The target was a bacterial MerR family transcriptional regulator.

Target sequence: MSKVITAKEIASRFNLSYQVINRYTNAGLLQVVSKKGNIRMYDQLITEKRLKQILELINEGYPFVLIRKKIIGI

Starting antibody Fv (numbered sequentially per chain, with H: for heavy, L: for light and no prefix for target residues): VH: QVQLVQSGGEVKKPGASVKVSCKASGYTFDSSAISWVRQAPGQGLEWMGWIIPFLDSIKYAQKVQGRVSMTIDTHTSTANMELRSLRSDDTAVYYCAKEFLTLSGGKLVGSIDVWGQGTTVTVSS VL: DVVMTQSPLSLPVTLGQPASISCRSSQSLVQDDGNNLLSWFQQRPGQSPRRLIYKASNRDSGVPDRFSGSGSGTDFTLKISRVEAEDVGVYYCMQNFQRPYTFGGGTKVEIK

Structure prediction before any mutation:
């Protein structure tokens, strides 16, 4: 079982704003695995793997809409 | 593969504004990280700022803070840099440059890997 | 901001001889994974810059093997083992350890 991390830790580790984290969560690109009160919790390894996939597609020139479709399958 | 094509050179008077455009060939900009770098005649490279839509982030170099705006138009795949209140020491070749994004030590890192051809802006009275 | 200092500013070199360019940063560029986040660029006369080296020692695709990068922490070196006529230009180091990314002042390599 990998480490469970907060949105604050994602922001610090990956240099993302809360707005981006929320946008990616709402779009299904980042997945909340639990909550502590009102605090969203994420799995560190799943999140890192997903961000690596997103970065690879960004580097290949895919727009965000196609990145979401390619990763989520919708 | 990726090619950045910039708008043509311009001659401006002090106090005017200039807008330099940068378009990717065969690449969509809506998530790309773009840096702007300028080079005065016979001088070194000076970073002006970046726009990183993926990070919802724009940052300008202190020297041009308040006079510069950077945007990306996703419909035309065009990055734009506007520099206002031009001075003679703004005379330079202006480059757009694409960043290649990676994770290093679990942190997001950008590296400049592709440069546009440059746009000469001359500010003279 | 991280200050990048290059030396020498001008480097006249005889064809076929080695050249060495130094770059020093005002703080360590070592990332938590051990990578040194420093790049080297070449700017030939009249051209836009071209990346030669990333992460201090990795040659970019299509860069001749006579170019090599070394160093760690705050001190970095770009070497050209045998200078050719096409190597004339200005060389810049750049740190991408933290934003804003910053460049060294440049080293002009020319054939004497």
């Amino acid at each position: 079982m990998s480490k469970v991390i907060t949105a604050k830790e994602i922001a610090s580790r990956f240099n993302l704003s809360y707005q981006v984290i929320n946008r990616y969560t709402n779009a299904g690109l980042l997945q909340v695995v639990s909550k502590k009160g009102n605090i969203r919790m994420y799995d560190q390894l799943i999140t890192e793997k997903r961000l690596k996939q997103i970065l690879e597609l960004i580097n290949e020139g895919y727009p965000f809409v196609l990145i979401r479709k390619k990763i989520i399958g919708i | 593969q990726v090619q950045l094509v910039q708008s043509g050179g311009e001659v401006k008077k002090p106090g005017a504004s200039v807008k330099v455009s940068c378009k990717a060939s065969g690449y969509t900009f809506d998530s790309s990280a773009i840096s702007w770098v300028r080079q005065a005649p016979g001088q070194g490279l000076e970073w002006m700022g970046w726009i990183i839509p993926f990070l919802d982030s724009i940052k300008y170099a202190q020297k041009v803070q308040g006079r510069v705006s950077m945007t990306i138009d996703t419909h035309t795949s065009t990055a734009n840099m506007e520099l206002r209140s031009l001075r003679s020491d703004d005379t330079a070749v202006y480059y757009c440059a694409k960043e290649f994004l990676t994770l290093s030590g679990g942190k997001l890192v950008g590296s400049i890997d592709v440069w546009g051809q440059g746009t000469t802006v001359t500010v003279s009275s | 901001d991280v200050v990048m200092t290059q030396s020498p500013l001008s480097l006249p070199v005889t064809l076929g001889q080695p050249a060495s360019i130094s770059c020093r940063s005002s703080q360590s560029l070592v990332q938590d994974d051990g990578n040194n986040l420093l790049s080297w660029f070449q700017q030939r006369p009249g051209q836009s810059p071209r990346r030669l080296i990333y992460k201090a020692s990795n040659r970019d695709s299509g860069v001749p093997d006579r170019f090599s990068g070394s160093g760690s922490g705050t001190d970095f070196t770009l070497k050209i083992s045998r200078v050719e006529a096409e190597d004339v230009g200005v060389y810049y180091c750049m740190q991408n350890f933290q934003r804003p990314y910053t460049f060294g002042g440049g080293t002009k390599v020319e054939i004497k």

All structures and binding verdicts here were computed, not measured.

## Mutant 1

The first mutant combined H:S31G in CDR-H1 with H:F100M and H:L108G in CDR-H3. The starting Fv had no reliable placement on the target, so the old residues had no assignable partners. As far as predicted binding went, the combination was detrimental, and it was dropped. The mutant's placement was also uncertain, leaving no contacts to explain why.

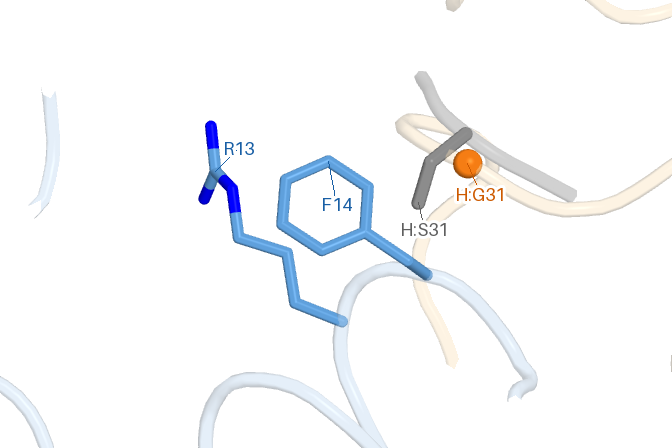
H:S31G near target Arg13 and Phe14, with the old binder overlaid on the new pose (old side chain gray, new orange, target blue). Throughout, dashed lines are the polar contacts of just the one model drawn; the text counts only contacts that most of the models share.

## Mutant 2

H:D30E in CDR-H1 and H:K107R in CDR-H3 preserved the charges of two residues whose contacts were unknown. The computed verdict was an impaired binder, so the parent sequence stayed. No dependable binding mode emerged to suggest a cause.

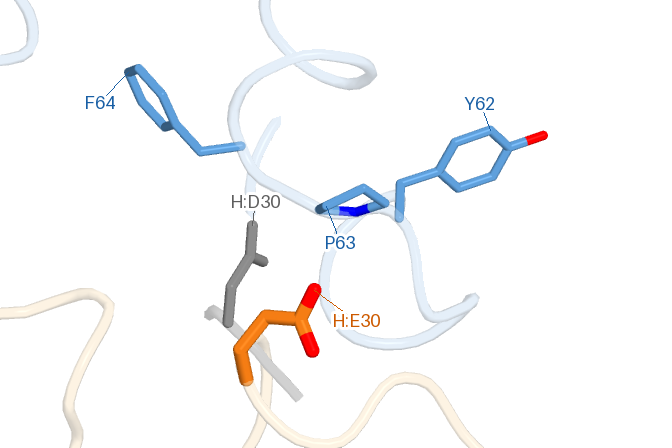
H:D30E beside target Tyr62, Pro63 and Phe64.

## Mutant 3

H:T102R put a long, positive side chain into CDR-H3, replacing a threonine with no established partners. With it in the sequence, expected affinity was lower, and the edit was discarded. The complex remained too uncertain to interpret.

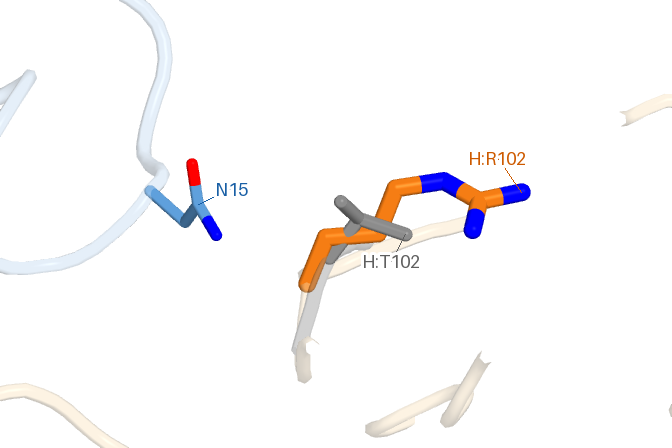
H:T102R near target Asn15, with the old binder superimposed on the new pose.

## Mutant 4

H:F54H exchanged a CDR-H2 phenylalanine, also without assignable contacts, for a smaller polar ring. According to the structural model, this increased binding, and the mutant became the parent sequence.

The Fv now had a credible pose. H:His54 rested against Ile58, Pro63 and Phe64, its backbone hydrogen-bonded to Tyr24, and its side chain bonded to the backbone of Tyr62. Histidine probably suited this spot because it could cover nonpolar surface while making a hydrogen bond that phenylalanine could not.

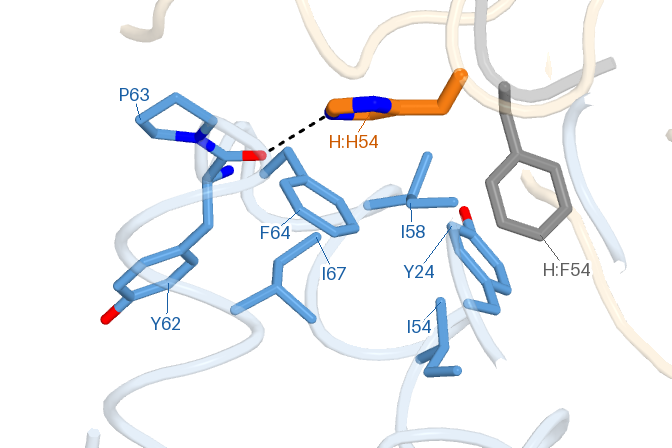
H:F54H among target Tyr24, Ile58, Tyr62, Pro63 and Phe64.

## Mutant 5

H:L55F enlarged a CDR-H2 residue that lay against Leu16, while H:G106L replaced a CDR-H3 glycine that grazed Arg13, Phe14 and Glu48. For predicted binding, the pair was severely detrimental and was not kept. The defined pose disappeared. Either added bulk could have disturbed the fit, and this mutant alone could not distinguish them.

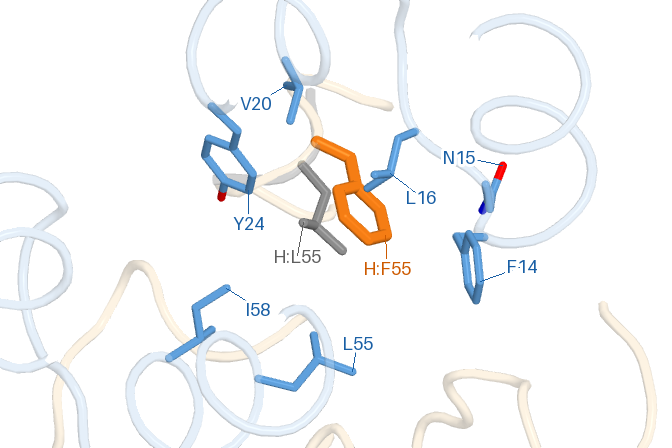
H:L55F overlaid on the earlier pose, near target Leu16, Tyr24, Leu55 and Ile58.

## Mutant 6

H:L55F was next paired with H:F100R. The old leucine contacted Leu16, and the old phenylalanine contacted Asn59. The modelled verdict was an improved binder, and both edits were carried forward.

H:Phe55 reached Asn15, Leu16, Tyr24, Leu55 and Ile58 and formed a main-chain hydrogen bond with Ser17, while H:Arg100 stayed against Asn59. Elsewhere, H:Ser57 met Asn15 and bonded to its backbone, and the backbones of H:Leu108 and Arg13 paired. The larger ring plausibly filled a mostly hydrophobic patch better, although neither edit was tested alone. The result also cast suspicion on H:G106L in the previous mutant.

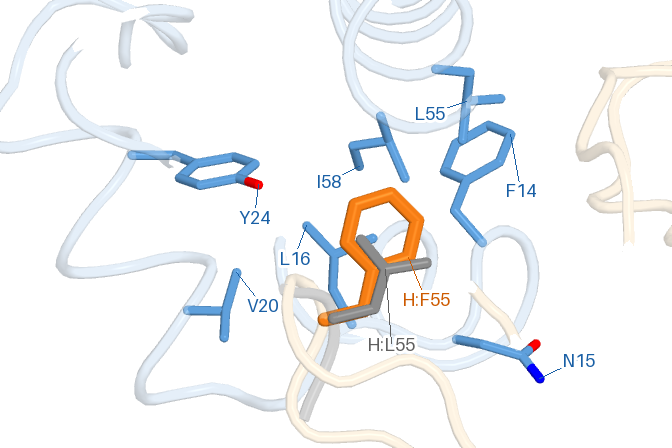
H:L55F with target Asn15, Leu16, Tyr24, Leu55 and Ile58.

## Mutant 7

H:D30S came with H:G106L. H:Asp30 had only brushed Gly61 and Pro63, whereas the H:Gly106 backbone hydrogen-bonded to Arg13. Once both were in, predicted affinity was much lower, and the parent sequence was retained. The Fv could no longer be placed reliably, again suggesting that H:106 had little tolerance for leucine.

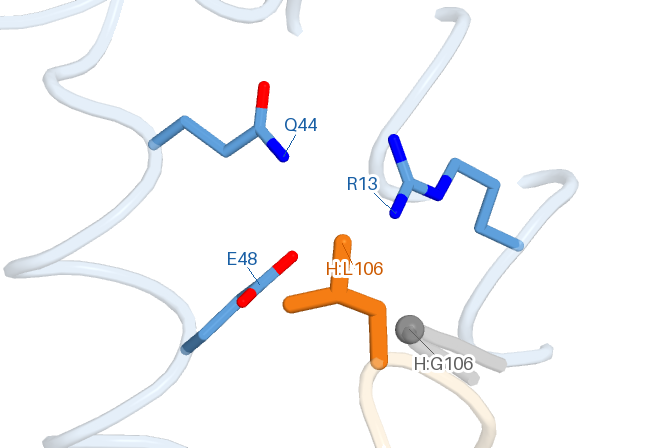
H:G106L superimposed on the earlier pose, beside target Arg13, Gln44 and Glu48.

## Mutant 8

H:G105T and H:G106L replaced adjacent glycines, the first without a persistent contact and the second bonded to Arg13. In the model, they sharply decreased binding, and neither was kept.

H:Thr105 only skimmed Glu48, and H:Leu106 made glancing contact with Arg13 and Phe14. L:Arg99 gained a hydrogen bond to Asn15, but H:106 and H:Leu108 both lost their backbone bonds to Arg13, and H:Leu108 left Asn15. Glycine permits backbone shapes that other residues resist, so the edits may have distorted the loop.

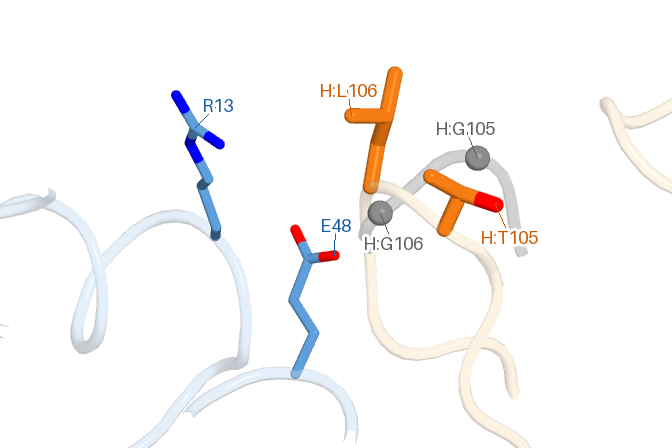
H:G105T and H:G106L near target Arg13 and Glu48.

## Mutant 9

H:I58T changed a CDR-H2 residue with no lasting target contact, and H:G106L again replaced the glycine bonded to Arg13. The effect on computed binding was strongly detrimental, so the parent sequence stood. There was no trustworthy pose to inspect, but the recurring leucine was the likelier cause.

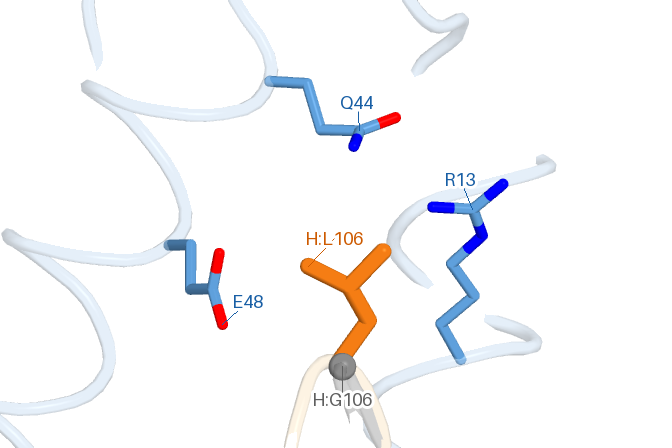
H:G106L with target Arg13, Gln44 and Glu48.

## Mutant 10

H:H54V removed the histidine that sat against Ile58 and Phe64 and bonded to the Tyr62 backbone. The predicted verdict was a greatly impaired binder, and histidine stayed.

Valine still touched Ile58, and its backbone bonded to Arg23 and Tyr24. However, the Tyr62 bond and Phe64 contact were gone, and H:Phe55 lost Asn15. With both phenylalanine and valine faring worse here, histidine's hydrogen-bonding ring seemed to matter more than hydrophobicity.

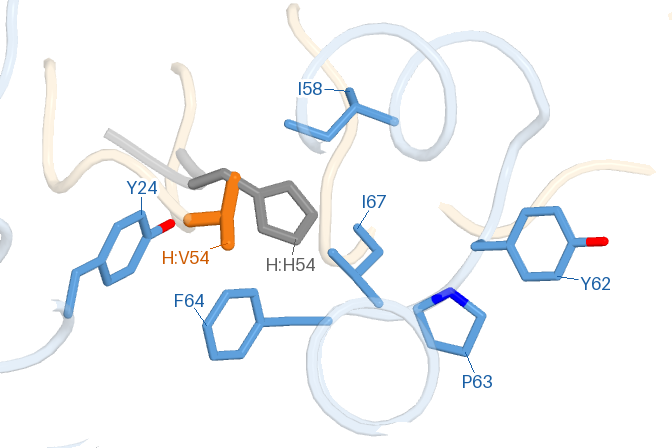
H:H54V among target Tyr24, Ile58, Tyr62 and Phe64.

## Mutant 11

This mutant combined H:D30S, H:R100Y and the CDR-L3 edit L:R99F. H:Asp30 had lightly touched Gly61 and Pro63, H:Arg100 had leaned on Asn59, and L:Arg99 had grazed Asn15. With all three in place, expected affinity was higher, making this the parent sequence.

H:Ser30 hydrogen-bonded to the Gly61 backbone, and H:Lys98 gained a bond to the Asn59 backbone. H:Tyr100 and L:Phe99 kept their predecessors' contacts. The new bonds offered a plausible explanation, but no single edit could be credited.

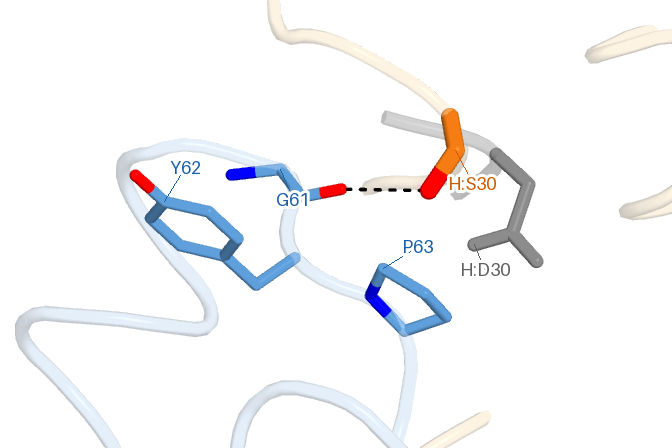
H:D30S beside target Gly61, Tyr62 and Pro63.

## Mutant 12

H:F55D and H:D56L reversed the order of a nonpolar and an acidic residue. H:Phe55 had occupied the patch around Leu16, Tyr24, Leu55 and Ile58, while H:Asp56 had bonded to Ser17 and touched Val20. According to the model, binding decreased drastically, and the pair was rejected.

No convincing pose remained. Pushing a charge into a hydrophobic patch while removing the polar partner of Ser17 was probably costly, though the two effects were not separated.

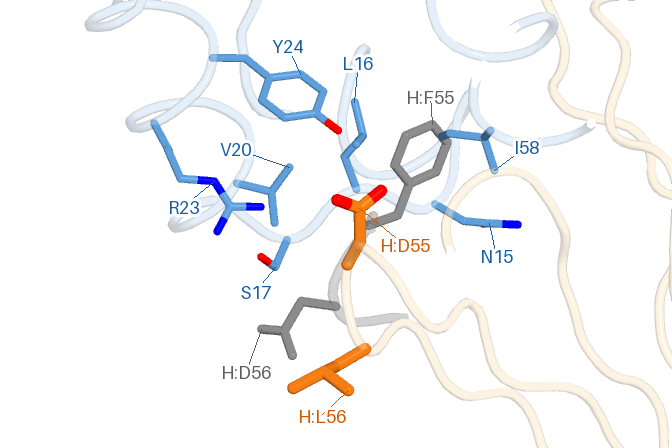
H:F55D and H:D56L overlaid on the earlier pose, near target Leu16, Ser17, Val20 and Tyr24.

## Mutant 13

H:E99L replaced a CDR-H3 glutamate that scarcely reached Asn59, and H:Y100R restored arginine where tyrosine had rested on that same residue. As far as modelled binding went, the pair was beneficial, and both entered the parent sequence.

Contacts at the edited positions were essentially unchanged and did not explain the gain. H:Phe29 newly met Gly61, so a small indirect adjustment was possible.

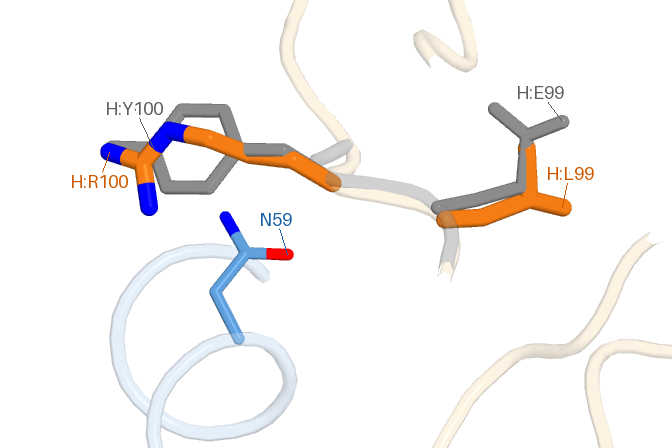
H:E99L and H:Y100R beside target Asn59.

## Mutant 14

H:G105T and H:G106L were tried on the updated parent sequence, where H:Gly105 had no stable partner and H:Gly106 brushed Arg13, Phe14 and Glu48. The computed verdict was a severely impaired binder, and the glycines stayed.

H:Leu106 now pressed against Arg13, Phe14, Gln44 and Glu48, H:Thr105 grazed Glu48, and H:Leu103 gained Leu51. Yet H:His54 lost its backbone bond to Tyr24, H:Phe55 lost Asn15, and H:Phe29 lost Gly61. Extra local packing apparently came at the expense of the other heavy-chain loops.

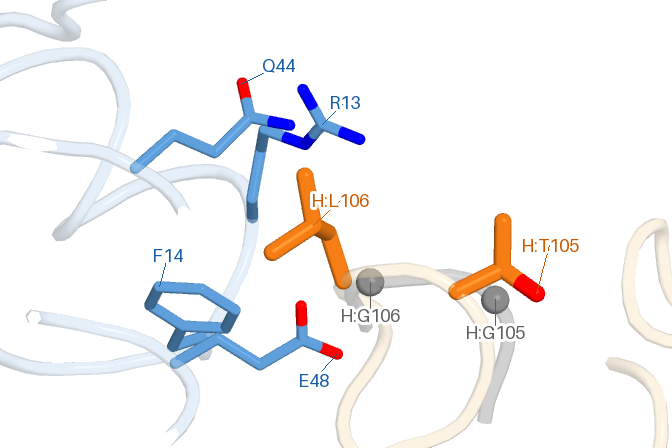
H:G105T and H:G106L with target Arg13, Phe14, Gln44 and Glu48.

## Mutant 15

H:D56G removed the side chain at a position that bonded to Ser17 and touched Val20, while H:S57T added a methyl group to a residue contacting Asn15. With these edits, predicted affinity was lower, and the parent sequence was kept.

H:Thr57 bonded to the Asn15 backbone and contacted Asn15, Leu16 and Ser17, and the H:Phe55 backbone gained a bond to Ser17. But H:Gly56 hardly reached its old partners, and H:Lys98 lost its Asn59 bond. Those losses may have outweighed the gains.

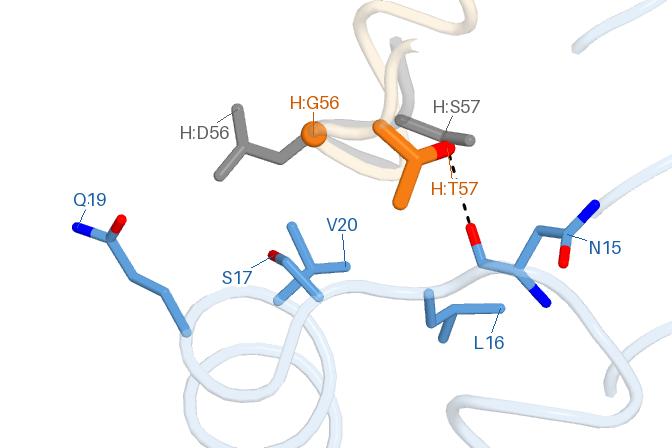
H:D56G and H:S57T near target Asn15, Leu16, Ser17 and Val20.

## What the predictions favored

Mutant 13 was the best design overall, with far better predicted binding than the start and a confidently modelled interface. It carried H:D30S, H:F54H, H:L55F, H:E99L, H:F100R and L:R99F.

Final sequence: VH: QVQLVQSGGEVKKPGASVKVSCKASGYTFSSSAISWVRQAPGQGLEWMGWIIPHFDSIKYAQKVQGRVSMTIDTHTSTANMELRSLRSDDTAVYYCAKLRLTLSGGKLVGSIDVWGQGTTVTVSS VL: DVVMTQSPLSLPVTLGQPASISCRSSQSLVQDDGNNLLSWFQQRPGQSPRRLIYKASNRDSGVPDRFSGSGSGTDFTLKISRVEAEDVGVYYCMQNFQFPYTFGGGTKVEIK

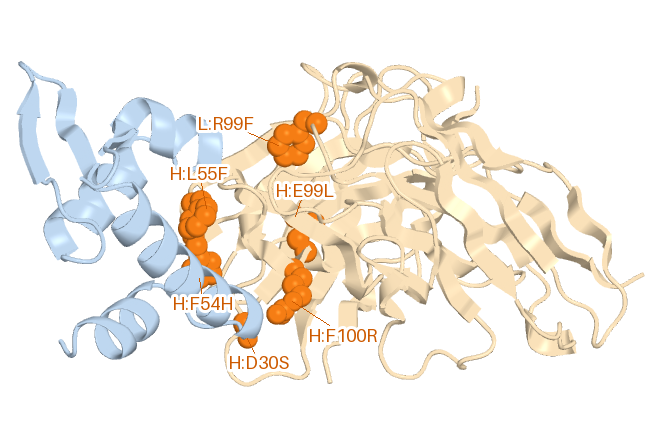
The final complex, with the target pale blue, the binder pale orange and side chains that differ from the start as orange spheres.

The predictions favored a heavy-chain interface with three complementary CDR-H2 residues: histidine at H:54 to bond to the Tyr62 backbone, a large hydrophobic ring at H:55 against Leu16, Tyr24, Leu55 and Ile58, and a polar partner for Ser17, such as aspartate, at H:56. Only the histidine preference was isolated by single edits.

In CDR-H3, H:Leu101, H:Leu103 and H:Leu108 supplied nonpolar cover around Phe14 and Leu55, while H:Lys98 and H:Arg100 engaged Asn59. Both arginine and tyrosine at H:100 appeared in improved mutants. The CDR-H1 aromatics H:Tyr27 and H:Phe29 lay against the Gly61 loop.

The models argued against purely nonpolar replacements for H:His54, and against combinations that put a charge at H:55 or removed H:Asp56. They also favored keeping glycine at H:106. H:G106L was never tested alone, but every mutant containing it was predicted to bind far worse, even when the leucine made new contacts.